Editing a nanobody against a FeoC domain protein

The target is the transcriptional regulator HTH-type FeoC domain-containing protein from Vibrionaceae.

Target sequence: MILFALRDYIQAHPNCTLEALAKQFSLSEDGVDAMLSEWIKRGRLKVSVSERKGGQVKHFTWVEGQELGVTVLY

Starting nanobody, numbered sequentially along the chain: EVQLLESGGGLVQPGGSLRLSCAASGRPLSDFNIGWFRQAPGKGREFVATISWNGLVEYYGDSVKGRFTISRDNSKNTAYLQMNSLRAEDTAVYYCAAGDRNGEPIRRESLAAYWGQGTQVTVSS

Structure prediction before any mutation:
Amino acid sequence: MILFALRDYIQAHPNCTLEALAKQFSLSEDGVDAMLSEWIKRGRLKVSVSERKGGQVKHFTWVEGQELGVTVLY
Amino acid sequence: EVQLLESGGGLVQPGGSLRLSCAASGRPLSDFNIGWFRQAPGKGREFVATISWNGLVEYYGDSVKGRFTISRDNSKNTAYLQMNSLRAEDTAVYYCAAGDRNGEPIRRESLAAYWGQGTQVTVSS
């Protein structure tokens, strides 16, 4: 399943870029971003966005052991 | 009402590192998205970095170029800016800013409701 492959890759490559993920899986950057959005919402994925001359660069890091505690929203 | 107090500024050589702290009092830091801004002499205030209230979303301005890292420790009611590979152009007063966690991350001055008084960072050989 593509989502498990994405997770495994992100876990193996902390701080990987959206561009690298899209290239690795032959997907569009928008498509990968959409697939990862649920993990961001659930707190399983941290995102860092850097402004650059050519636009934004996004980095992702898997949040280990946080899937239940991510909702430490309160 | 929350008060923000920056610390950790000082004089440092080019290539050196500093860690700035922003301690909150009066309200929990977890109520807020946090941002760092800086103002060099004769210039406007420039966005540096921001972090969401839960720490999972970060934004960095163009001038950071991978050298700075924002973080927060809600249990210590403090946010941090780790600054590495410092350059003369990083010389500025650095300000901590806070906005309601339900708002946007603090990427612009208009998104901030509260400001610290600033801490001076001087990069000089």

All structures and binding verdicts here are computed, not measured.

1. Q: If the binder takes L to F at position 56, V to I at 57, R to A at 101 and I to P at 106, does predicted binding stay the same? A: No, it falls sharply, so the starting design remains the reference, our best so far. In the binder's CDR2, L56 rests against target G43 and K46 and forms a backbone hydrogen bond with target V47, which binder V57 also touches. Positions 101 and 106, in CDR3, have no lasting contact. The variant cannot be placed reliably, and no single edit can be blamed.

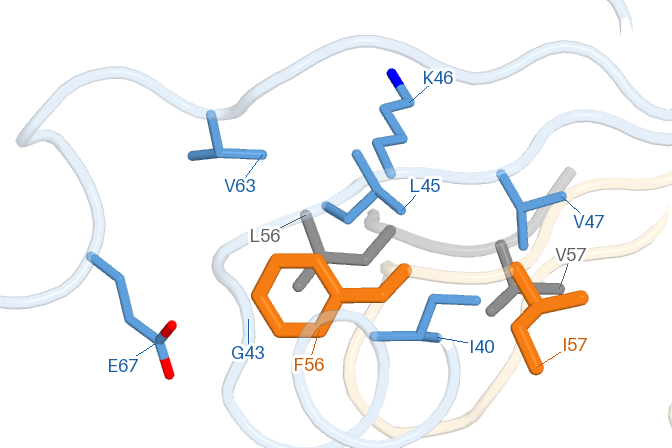
L to F at 56 and V to I at 57 near target G43, K46 and V47, with old side chains gray, new ones orange and target residues blue. Each close-up shows one of several predicted models, with close polar atoms joined by dashes; the text goes by what most predictions agree on, which may be fewer bonds.

2. Q: Is binding better after L to M at position 56, R to I at 101, E to Q at 109 and L to E at 111? A: No, it is predicted to be worse. Binder M56 keeps the backbone bond but trades target K46 for V63, while framework Y60 loses its packing against target S50. The edited CDR3 positions have no stable contact before or after, though they may still share responsibility.

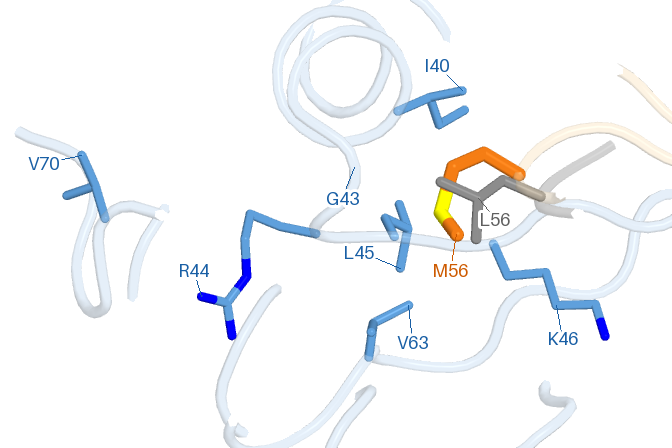
L to M at 56 near target G43, K46 and V63.

3. Q: Claim: L to F at position 56, R to I at 101, S to R at 110 and L to N at 111 together improve on the reference. Agree or disagree? A: Disagree; modelled binding is far worse. Of these binder residues, only L56 holds the target in the reference, and the variant has no dependable placement. A rigid aromatic ring may fit poorly there, but the CDR3 edits cloud that inference.

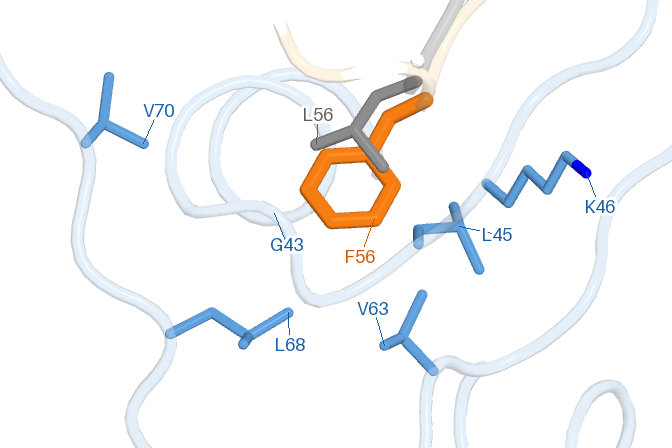
L to F at 56 near target G43, L45 and K46.

4. Q: Could you check whether R to L at position 101 alone makes a better binder? A: It makes a far poorer one in the prediction. Binder R101 has no steady hold on the target, yet with leucine no convincing complex emerges. Contacts do not explain this; perhaps arginine supports the shape of CDR3. Each earlier step also replaces it, a reason for caution in blaming position 56.

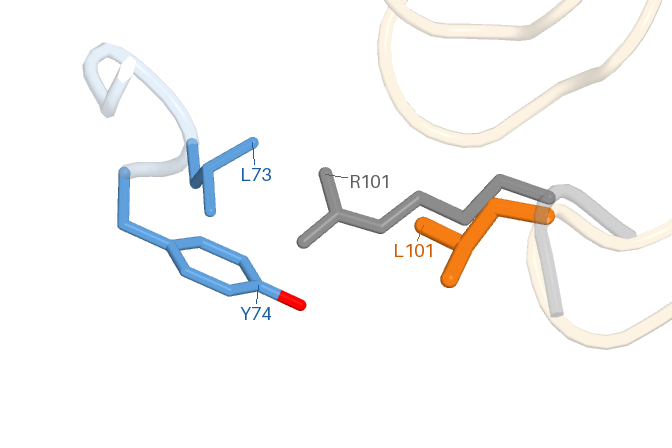
R to L at 101, overlaid on the reference pose, with target L73 and Y74.

5. Q: With E to P at position 104 as the only difference, would binding remain the same? A: No, it is expected to decrease, and the starting design stays the reference. Neither residue engages the target from this CDR3 position, but binder V57 loses contact with target V47. Proline restricts the backbone, so an indirect effect through loop shape is plausible.

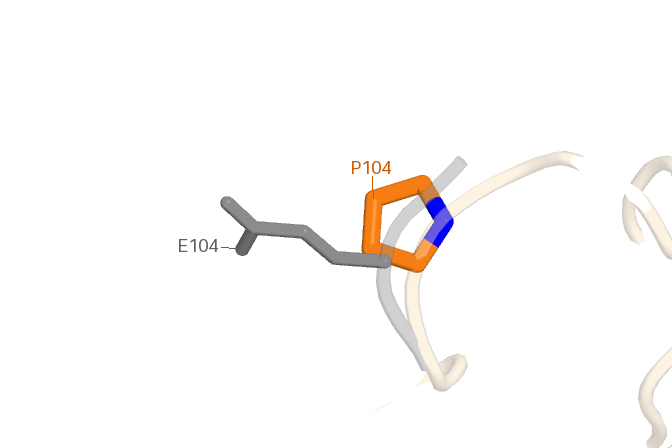
E to P at 104, with no target residue close enough to draw.

6. Q: Does binding improve after S to T at position 52, E to P at 104, P to L at 105 and I to V at 106? A: Yes, predicted binding improves, and this becomes the reference. None of the old residues has a steady contact. Now binder P104 lies against target L73, while binder L105 packs against target V72 and Y74 and pairs its backbone with L73. Binder T52, in CDR2, grazes target V70, and V106 stays unengaged. Binder V57 shifts from target V47 to V72, and binder Y59 gains packing and a hydrogen bond with target E51, which binder D62 releases. Leucine offers a hydrophobic side chain and the backbone NH that proline lacks, which may suit this nonpolar tail. Still, credit belongs to the group, especially as P104 alone is unfavorable.

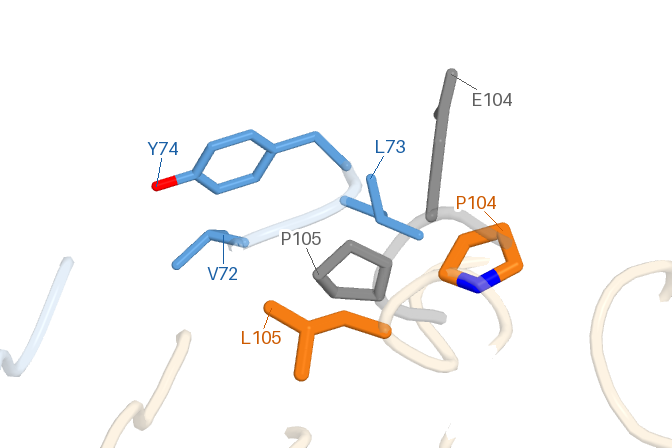
P to L at 105 and E to P at 104 beside target V72, L73 and Y74.

7. Q: Claim: N to E at position 54, L to F at 56, Y to T at 59 and N to S at 102 make a better binder. Agree? A: Disagree; computed binding is much worse, with no reliable pose. In the reference, binder Y59 lies against target V49, E51 and Y74 and hydrogen-bonds to target E51 and Q56. Binder N54 and N102 only brush target V70 and L73, respectively. Threonine is probably too short to replace tyrosine, though this step does not isolate it.

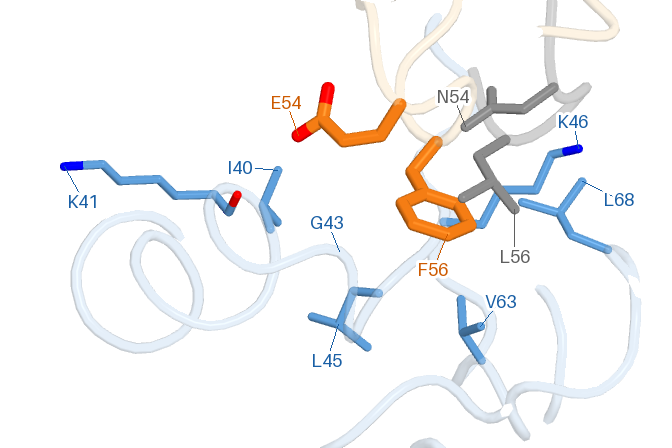
L to F at 56 and N to E at 54 near target G43, K46 and L68.

8. Q: Please help me check: does G to W at position 103 beat the reference? A: No, it is predicted to bind far more poorly. Binder G103 just grazes target L73, and the tryptophan variant finds no trustworthy placement. The loop may need glycine's small size or backbone freedom.

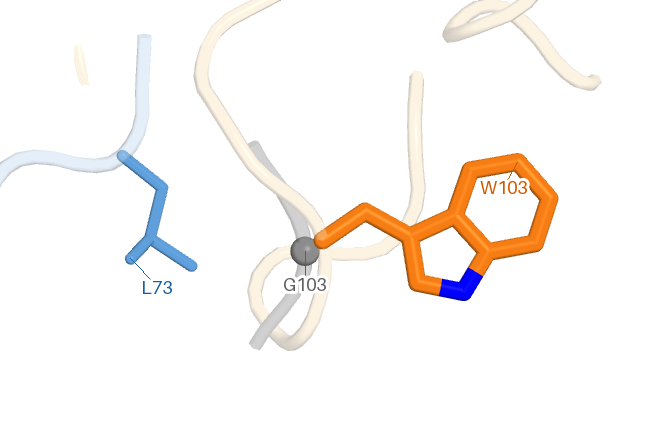
G to W at 103, overlaid on the reference pose, with target L73.

9. Q: If L to R at position 111 is the only edit, is binding unchanged? A: No, predicted binding rises greatly, and the edit joins the reference. Binder L111 has no lasting contact, whereas R111 hydrogen-bonds to the backbone of target Y74. Binder V57 gains packing against that tyrosine as binder R107 loses it. Y74 ends the modelled target chain, so a long, positive side chain may suit its terminal carboxylate.

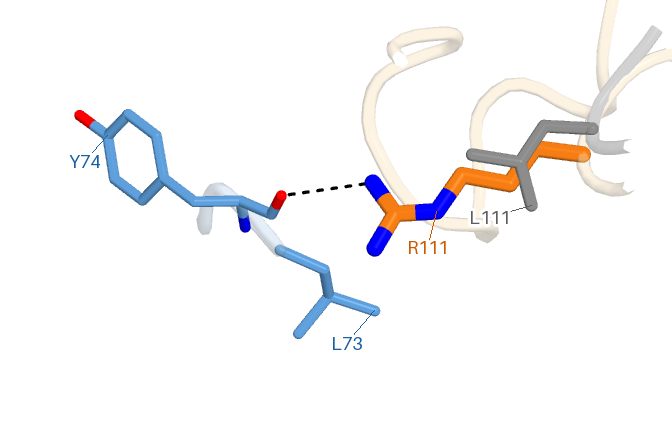
L to R at 111 near target L73 and Y74.

10. Q: Is binding better after G to V at position 103, or not? A: Not better; it is modelled as worse. The light touch on target L73 disappears, although binder R107 regains packing against target Y74. Valine and tryptophan both do worse than glycine, supporting the idea that this spot needs a small, flexible residue.

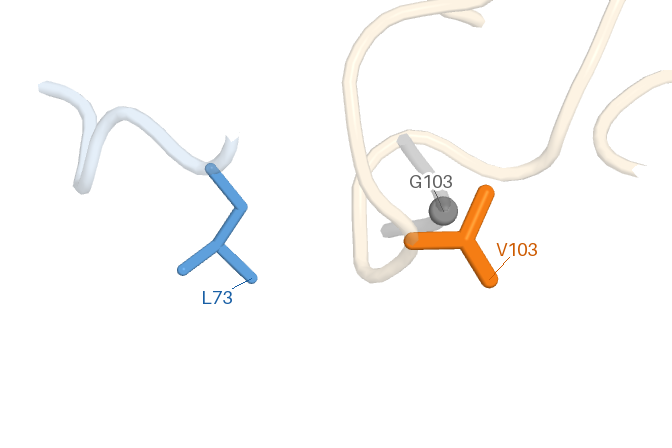
G to V at 103 near target L73.

11. Q: Claim: Y to H at position 59 improves the binder. Agree or disagree? A: Disagree; expected binding is far weaker. Binder H59 still touches target V49 and Y74, but loses the packing against target E51 and the hydrogen bonds to target E51 and Q56. Binder W53 and V57 also let go of target L68 and Y74, respectively. A ring alone seems insufficient; tyrosine's reach and hydroxyl probably matter.

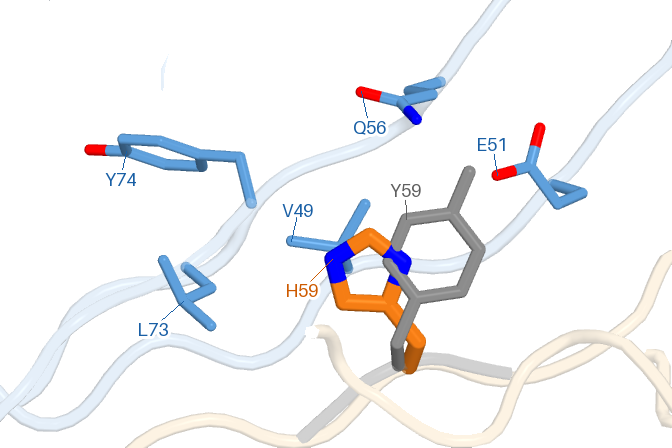
Y to H at 59 among target V49, E51, Q56 and Y74.

12. Q: Could you tell me whether L to F at position 56, E to D at 58, P to R at 104 and R to Y at 107 give a better binder? A: They give a far poorer predicted binder, without a credible pose. In the reference, binder E58 forms a salt bridge with target K46, a hydrogen bond with S48 and backbone bonds with V47 and V49. Aspartate keeps the charge but has less reach. Binder P104 and R107 also hold the target's tail, so several explanations compete.

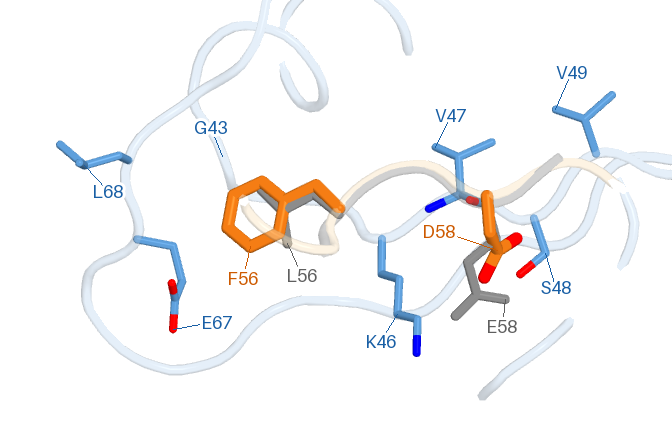
E to D at 58 and L to F at 56, overlaid on the reference pose, with target K46, V47 and S48.

13. Q: Would binding stay the same with only V to A at position 57? A: No, computed binding drops steeply. Binder V57 nestles against target V72 and Y74, and the alanine variant cannot be positioned with confidence. A lone methyl group probably leaves this hydrophobic space underfilled.

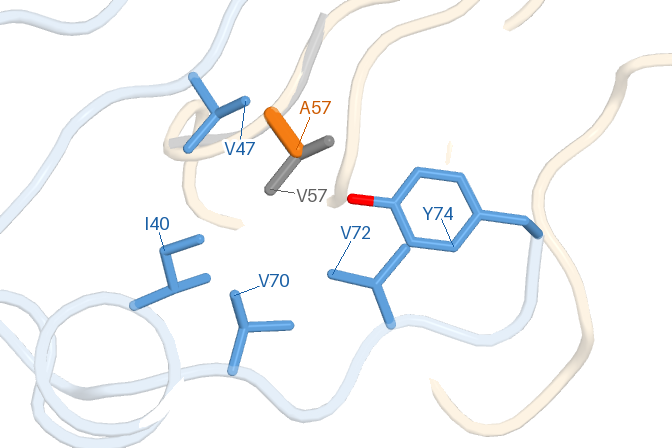
V to A at 57, overlaid on the reference pose, with target V47, V72 and Y74.

14. Q: Is binding better after L to I at position 56, V to Y at 57, Y to D at 59 and R to W at 107? A: No, it is predicted to be far worse, with no settled pose. Every replaced residue contacts the target in the reference. Tyrosine may crowd valine's space, and aspartate may repel target E51, but neither effect is isolated.

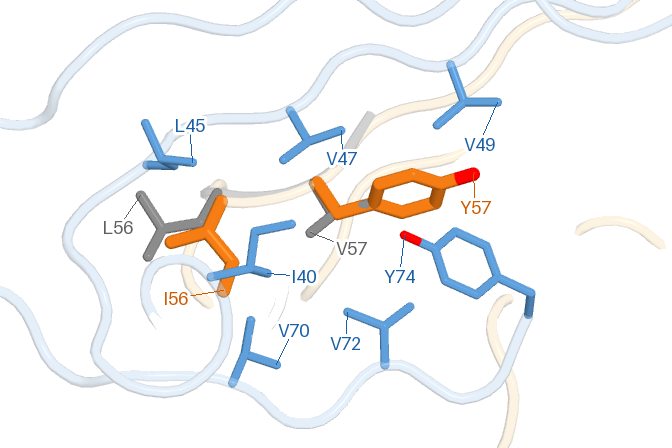
V to Y at 57 and L to I at 56 near target V47, V72 and Y74.

15. Q: Claim: G to A at position 55, L to M at 56, P to D at 104 and R to D at 111 outperform the reference. Agree? A: Disagree; modelled binding is much weaker. Binder A55 brushes target K46 as glycine does, and binder M56 adds target V63. However, binder D104 loses target L73, and D111 loses the bond to target Y74. Binder W53 and N54 also lose contacts with target L68, as does V57 with target V72. Negative charges plausibly suit the nonpolar tail and its carboxylate poorly, though the edits act together.

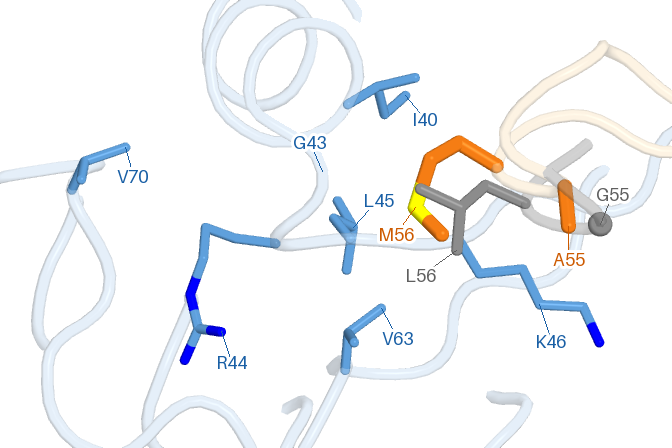
L to M at 56 and G to A at 55 near target G43, K46 and V63.

16. Q: I would welcome a check: is the version with N to H at position 102 a better binder? A: No, the two are predicted to be on par, so the reference keeps N102. Either residue merely skims target L73, which may explain the indifference.

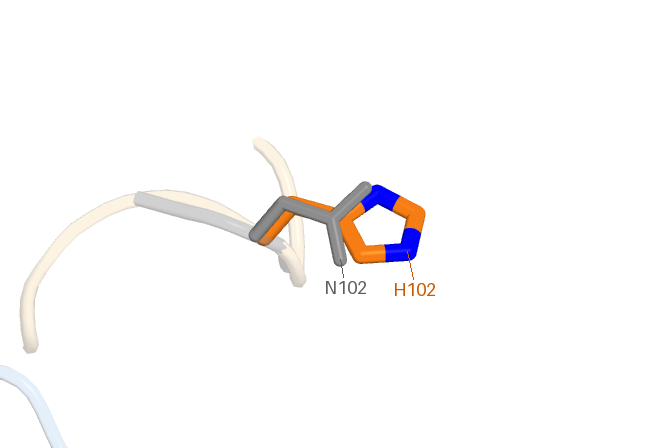
N to H at 102, with no target residue close enough to draw.

17. Q: If R to Q at position 107 were the only difference, would binding hold steady? A: No, it is expected to fall sharply. Binder R107 hydrogen-bonds to the backbone of target Y74, while Q107 makes no lasting contact. Binder W53 and N54 again lose contacts with target L68, and V57 with target V72. Glutamine can donate hydrogen bonds but is shorter and neutral, suggesting that reach or charge matters.

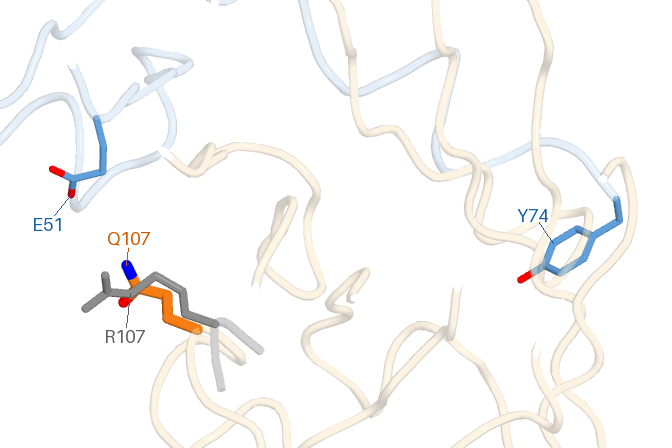
R to Q at 107 near target E51 and Y74.

The best design is the reference from step 9, carrying S to T at position 52, E to P at 104, P to L at 105, I to V at 106 and L to R at 111. It is predicted to bind far better than the start, with moderate confidence in the modelled interface.

Final sequence: EVQLLESGGGLVQPGGSLRLSCAASGRPLSDFNIGWFRQAPGKGREFVATITWNGLVEYYGDSVKGRFTISRDNSKNTAYLQMNSLRAEDTAVYYCAAGDRNGPLVRRESRAAYWGQGTQVTVSS

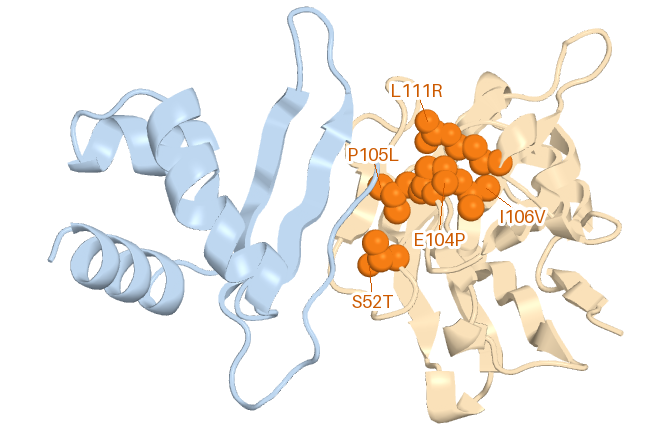
The final complex, with the target pale blue, the binder pale orange and side chains that differ from the start as orange spheres.

The predictions favor a binder that holds both the target's strand and its tail. Along the strand, binder L56, E58 and Y60 pair backbones with target V47, V49 and E51. The favored side chains here are a compact hydrophobic valine at 57, a glutamate at 58 reaching target K46, and a tyrosine at 59 for both packing and hydrogen bonding. At the tail, binder W53 and N54 hold target L68, nonpolar P104 and L105 cover target V72 to Y74, and arginines at 107 and 111 bond to the backbone of target Y74. That last preference may depend on the target chain really ending there.

The predictions disfavor shrinking binder V57 or Y59, enlarging G103, making R101 hydrophobic and replacing R107. Acidic residues facing the tail and substitutions at binder position 56 also fare poorly, but are seen only alongside other edits.